A single tryptophan stood out in this site, set among valines, leucines and other aromatic residues, with an arginine on another helix. The target was a TetR/AcrR family transcriptional regulator from Schaedlerella, possibly just one domain of it, and the binder was a helical miniprotein of 64 residues. All structures and effects on binding came from prediction, and none was measured in a laboratory.

Target sequence: MAGVGRTSFYRNYKEKEDIVKAYVERLFQDWVNKYKETPDLPAREVVWIVFSHFEAHRDFYTLLNERGLVYLLKDIILNLCGFNPEQEMRAAYSSAYVAFFLYGWIEVWFRRGMKDTAEELIAYLPQ

Starting binder: NNADFEAIMLRAYTEIMRKAAAQSGGRARRFFRRTARMLADTLRDVAEENGMPKYSPFLRRVEQ

Backbone model:
Amino acid sequence: MAGVGRTSFYRNYKEKEDIVKAYVERLFQDWVNKYKETPDLPAREVVWIVFSHFEAHRDFYTLLNERGLVYLLKDIILNLCGFNPEQEMRAAYSSAYVAFFLYGWIEVWFRRGMKDTAEELIAYLPQ
Amino acid sequence: NNADFEAIMLRAYTEIMRKAAAQSGGRARRFFRRTARMLADTLRDVAEENGMPKYSPFLRRVEQ
Repeated sequence: MAGVGRTSFYRNYKEKEDIVKAYVERLFQDWVNKYKETPDLPAREVVWIVFSHFEAHRDFYTLLNERGLVYLLKDIILNLCGFNPEQEMRAAYSSAYVAFFLYGWIEVWFRRGMKDTAEELIAYLPQ
Repeated sequence: NNADFEAIMLRAYTEIMRKAAAQSGGRARRFFRRTARMLADTLRDVAEENGMPKYSPFLRRVEQ
């Protein structure tokens, strides 16, 4: 009882993080299952589909943004991109390149109030 | 085994870097070409380790 107050805040905070991570990972697994059999999609289309996911789940991601939990997406995306700190150098920095390029655009999108459309965003990618 | 998302994104950003290189010169072109090579080599390893021959046509195009 005496120590519960000090560790209770941390434990409850961690539980919320874990719930959010599990839900987002499930949404991305559903995404993967839909698109893994179409390896020839143009890169602009792949990026469009990623941002369309965020648009389709706008209510959830709005709540996440309002609660200050967007930072969780960074680690989720890094893990989805295969990052492991014990990888050899090329693999680790390849994972980081892809994950942080994607996450950087997602973070800017959140900071802009999620007002930019997937169509507008992909206009900045080379054809 | 989350290799599918990784492979999808590696291919997409390899393509993006190759296109950026084609539209650039000098140091920027060299940077984009090196980045594309790094990502493509990593995709090759991921595809081989996970049995994803569907990426072979793409990888052949970017290797020479």

Each mutant was made from, and compared with, the best design up to that point, which we will call the parent.

## Mutant 1

I8M+A12G+D45G was predicted to bind much more weakly, and could not be placed reliably on the target. In the parent's first helix, I8 had touched the target's W31 and V46, and A12 its A43 and V46. On the second helix, D45 had formed a salt bridge with target R90. Glycine removes side-chain contacts and loosens helices, so either glycine could have hurt.

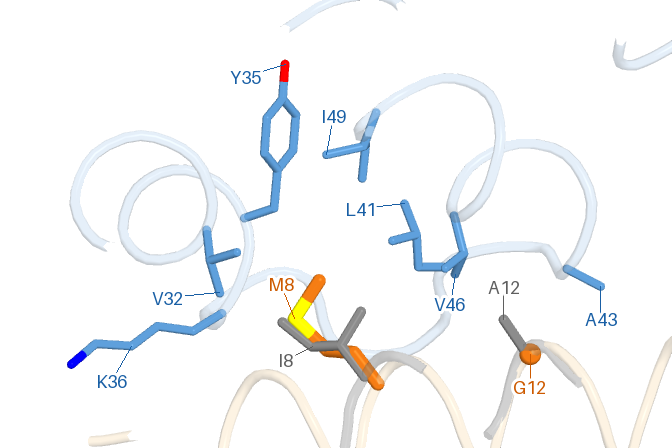
I8M and A12G near target L41, A43 and V46, with old side chains gray, new ones orange and target residues blue. Only one of the repeated predictions is pictured each time, with dashes for its possible hydrogen bonds; the text counts only contacts that most of the models share.

## Mutant 2

F5H+L39T+K54W was computed to be strongly unfavorable, leaving no trustworthy binding geometry. The binder's F5 had nestled among target F28, W31, V32, L80 and C81, an oily setting for polar histidine. Its L39 had rested on target S94 and Y97, and its K54 had paired with target E37. Any of the three changes could have been responsible.

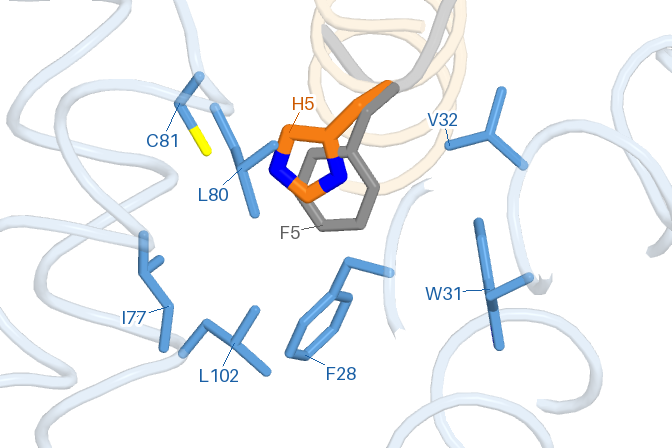
F5H, overlaid on the parent's pose, among target F28, W31, V32, L80 and C81.

## Mutant 3

K19Y+K54A was predicted to bind more weakly. Alanine at 54, in the third helix, still touched target P39, but lacked the lysine's salt bridge to E37 and hydrogen bond to the K36 backbone. Tyrosine at 19 kept target P126 and lost Q127. New contacts elsewhere, including a salt bridge from binder R11 to target D40, apparently did not compensate.

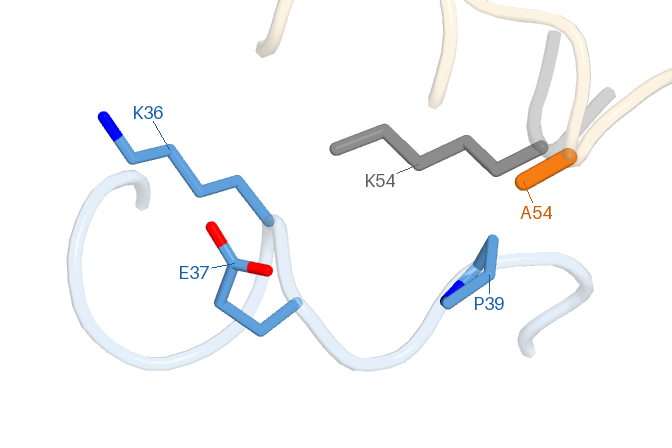
K54A beside target K36, E37 and P39.

## Mutant 4

For M9H+L10Q+R11E, predicted binding was far weaker, and the complex was uncertain. The binder's M9 had lain against target V46 and V98, while L10 only grazed the surface. Its R11 had hydrogen bonded to the backbone of target P39 and L41. Glutamate cannot donate such bonds, and histidine is a poor match for valines, so there was more than one plausible cause.

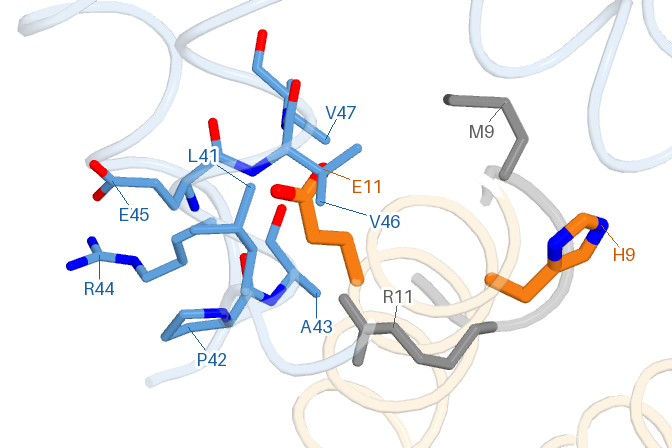
M9H and R11E, overlaid on the parent's pose, near target L41, E45 and V46.

## Mutant 5

E6Q+Y13H+M17E was computed to be highly unfavorable, with no dependable placement. Binder E6 had touched target C81, Y13 had met V98 and F101, and M17 had met Y97. Putting histidine and a charged glutamate against that largely hydrophobic helix may have cost more than the mild change at 6.

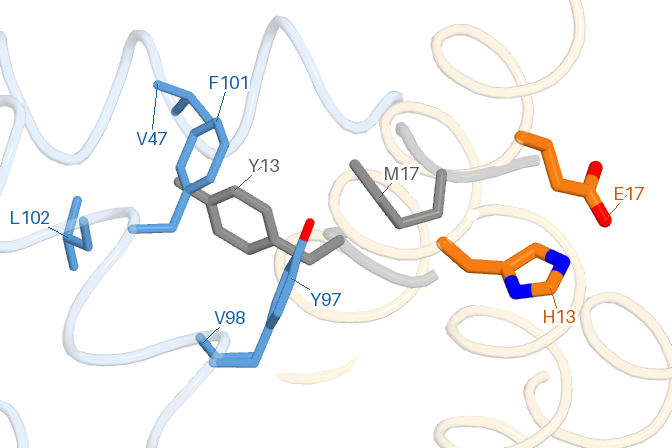
Y13H and M17E, overlaid on the parent's pose, facing target Y97, V98 and F101.

## Mutant 6

L10I+I16T+L39K was predicted to bind far more weakly, and no convincing complex emerged. The binder's I16 had fitted against target A43, L125 and P126, where threonine offers less nonpolar surface. Lysine at 39 replaced the leucine on target Y97 with a charge. Both probably weakened hydrophobic packing, although the change at 10 could not be excluded.

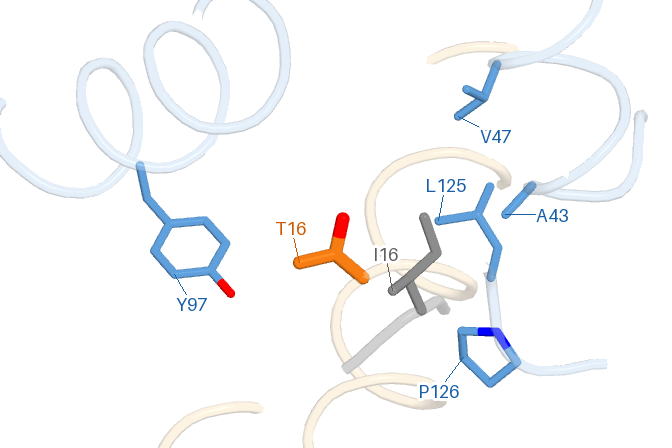
I16T, overlaid on the parent's pose, near target A43, L125 and P126.

## Mutant 7

R11I+Y13H+K19Y also came out as strongly unfavorable in the computation, without a reliable arrangement. Isoleucine could not make binder R11's side-chain hydrogen bonds to the target backbone. Y13H and K19Y had each appeared in an unfavorable mutant already, but never alone, so the blame remained unassigned.

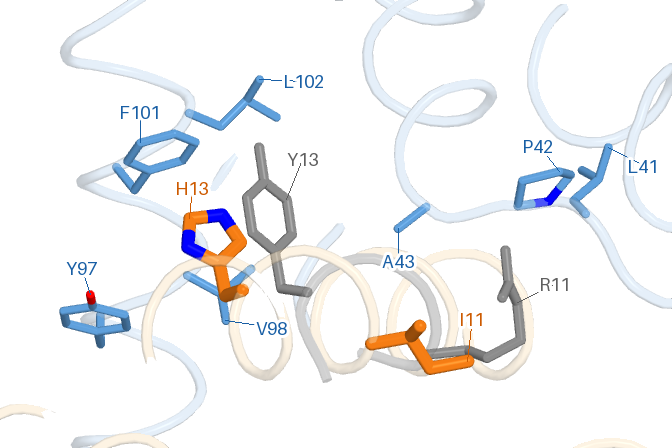
Y13H and R11I with target L41, P42, Y97, V98 and F101.

## Mutant 8

E6L+D41T was predicted to bind more tightly and became the parent. Leucine at 6 kept the contact with target C81 and added S95, plausibly suiting this uncharged spot better than glutamate. Threonine at 41 touched target R90, as aspartate had. Elsewhere, binder M9 reached target L102, and binder R11 exchanged its hydrogen bond to P39 for a salt bridge with D40.

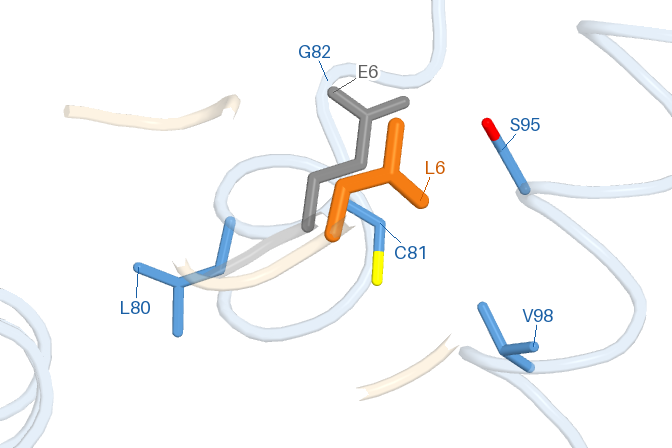
E6L beside target C81 and S95.

## Mutant 9

With E15D+T35Q+Y55W, predicted binding became much weaker. Binder E15 had lain against target P42 and A43 and hydrogen bonded to the A43 backbone. Aspartate, one carbon shorter, made no lasting contact, suggesting that reach mattered as well as charge. Glutamine at 35 still met target Y97, and neither residue at 55 engaged steadily. Binder K19 also came close to the like-charged target R44.

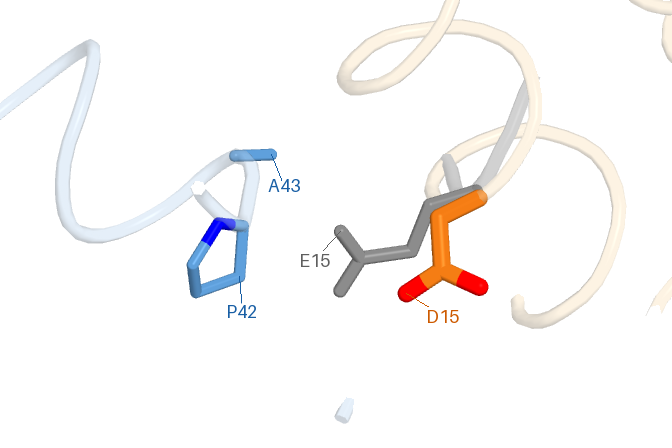
E15D next to target P42 and A43.

## Mutant 10

M9Y+R11H was computed to be very unfavorable, and its position on the target was unresolved. Binder M9 had fitted against target V98 and L102, where a rigid tyrosine ring may have been too bulky. Histidine at 11, short and mostly neutral, was unlikely to preserve arginine's salt bridge with target D40 or its hydrogen bond to the L41 backbone.

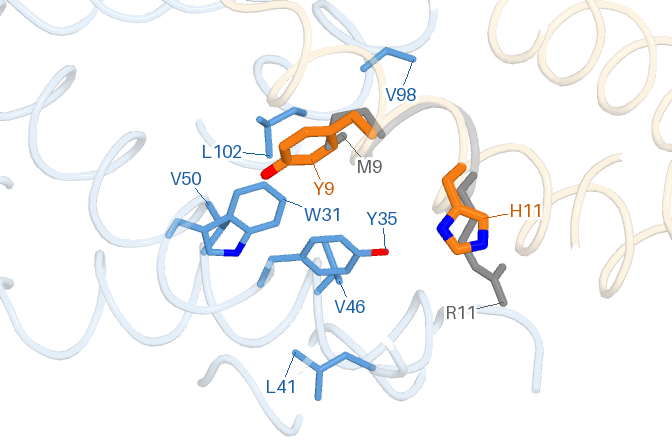
M9Y and R11H near target L41, V46, V98 and L102.

## Mutant 11

Tighter binding was predicted for M9L+Y13N+F31Y, which took over as parent. Leucine at 9 retained target V98 and L102, as did asparagine at 13 with V98 and F101. Position 31 had no steady contact before or after. Binder I16 newly reached target F101, perhaps using room vacated by the tyrosine, but the contacts did not reveal which change helped.

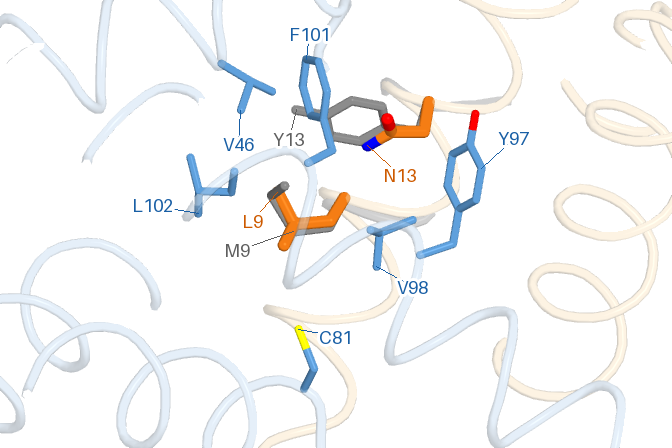
M9L and Y13N against target V98, F101 and L102.

## Mutant 12

M17A+F32Y+T41D was computed to be favorable and was carried forward. Position 41 returned to aspartate, still touching target R90, whose positive charge may have suited it. Binder M17 had by now only brushed target Y97, and neither A17 nor Y32 engaged the target steadily. Binder N13 gained a contact with Y97. These small shifts explained the gain only partly.

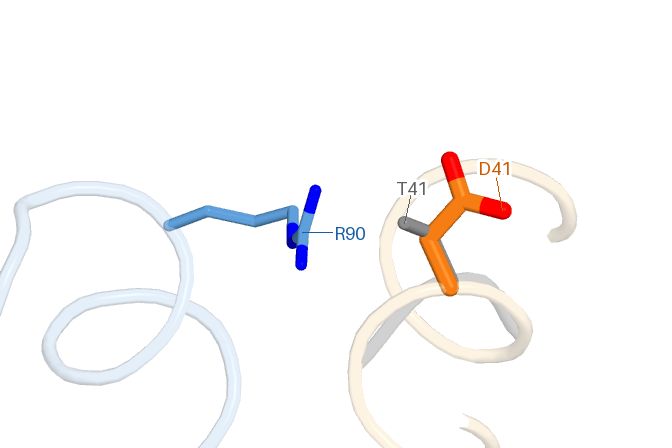
T41D beside target R90.

## Mutant 13

L10K+A12S+K19L was predicted to bind much more weakly, with no credible complex. Binder L10 had been resting on target V98, and A12 on A43 and V46, so the changes brought a charge and a hydroxyl to nonpolar surfaces. Leucine at 19 also removed the lysine lying along P126 and Q127, at the end of the target chain.

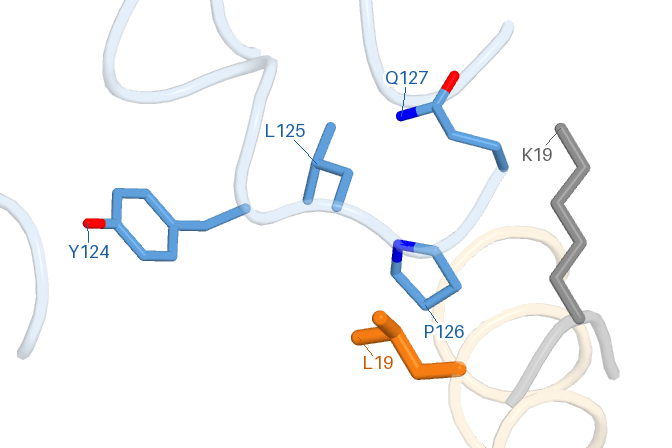
K19L, overlaid on the parent's pose, near target P126 and Q127.

## Mutant 14

K19R+T42E left predicted binding about the same, and the parent stayed. Arginine at 19 kept the lysine's contacts and added a hydrogen bond to the backbone of target Q127. Glutamate at 42 traded threonine's hydrogen bonds with target R90 and S94 for a salt bridge with R90 and contact with A91. The gains and losses may have cancelled.

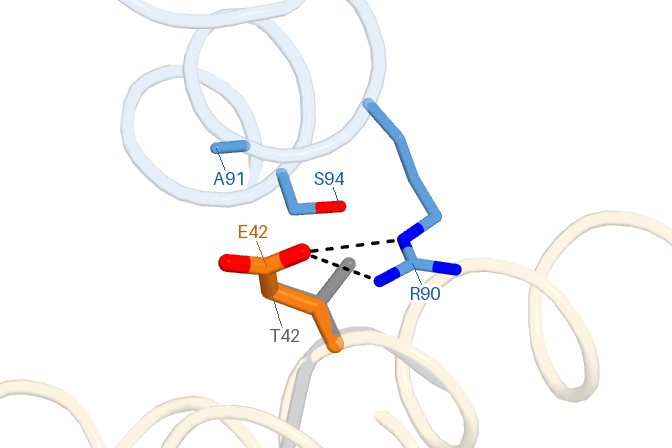
T42E with target R90, A91 and S94.

## Mutant 15

N13A+K19R+L39F was computed to be unfavorable by a wide margin. Binder N13 had spanned target Y97, V98 and F101, whereas alanine merely skimmed V98. Phenylalanine at 39 kept target Y97 but traded S94 for V98, and arginine at 19 approached the positive target R44. Binder I16 lost F101 and T35 lost Y97, suggesting a poorer fit along that target helix.

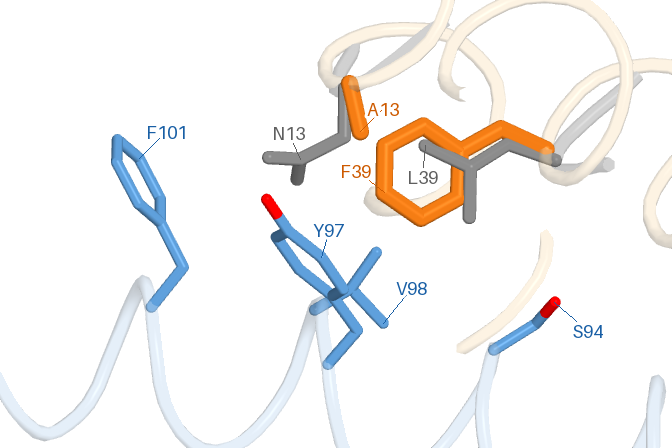
L39F and N13A facing target S94, Y97, V98 and F101.

## Mutant 16

F5L+A12M was predicted to bind more weakly. Leucine at 5 touched the same target residues as phenylalanine, W31, V32, L80 and C81, though perhaps less fully. Methionine at 12 kept target A43 and V46 and added F101, but may have crowded the interface, since binder E15 lost target P42. The contacts alone gave no clear cause.

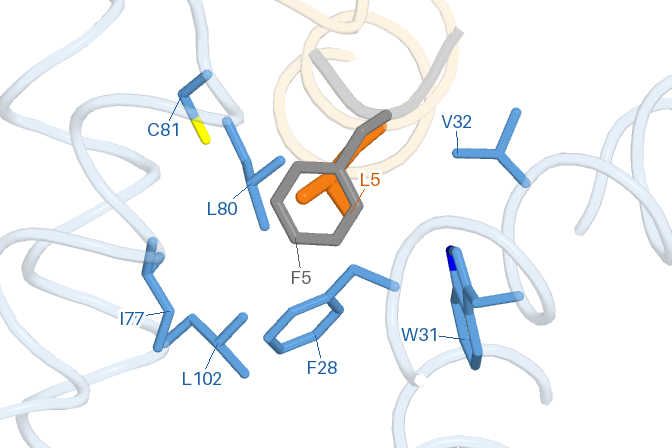
F5L among target W31, V32, L80 and C81.

## The best design and the target's preferences

The best design was mutant 12, which differed from the start by E6L+M9L+Y13N+M17A+F31Y+F32Y. It was predicted to bind far more tightly than the start, with a confidently modelled interface.

Final binder: NNADFLAILLRANTEIARKAAAQSGGRARRYYRRTARMLADTLRDVAEENGMPKYSPFLRRVEQ

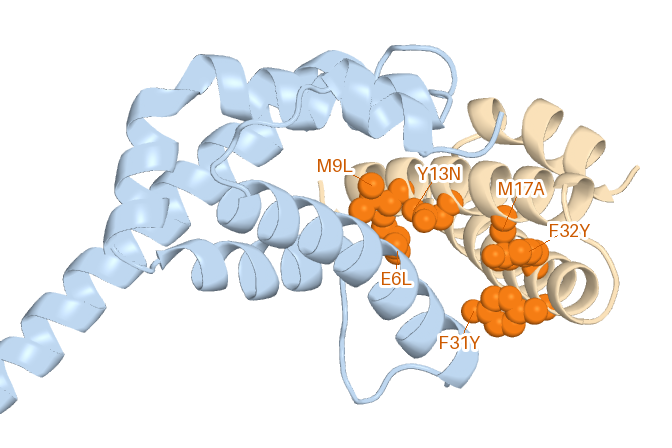
The final complex, with the target pale blue, the binder pale orange and side chains that differ from the start as orange spheres.

Because changes always came in groups, preferences at single positions remained inferences. The predictions favored a first helix with a hydrophobic face: phenylalanine at 5 against the target's W31 patch, leucines at 6, 9 and 10 along target C81, V98 and L102, and isoleucines at 8 and 16. They favored a small alanine at 12 and a midsized asparagine at 13.

Around that face, the models favored long polar side chains: binder R11 for target D40 and the L41 backbone, E15 for the A43 backbone, lysine or arginine at 19 for the chain end, and K54 for the loop around target T38. On the second helix, they favored L39 against target Y97, with D41, D45 and either threonine or glutamate at 42 around target R90.

The changes to avoid, judging by these predictions, were histidine or tyrosine at 9, histidine or alanine at 13, polar or charged replacements at 5, 10, 16 and 39, and a larger ring at 39. Every mutant that replaced binder A12, R11 or K54, or shortened E15, was also predicted to bind more weakly.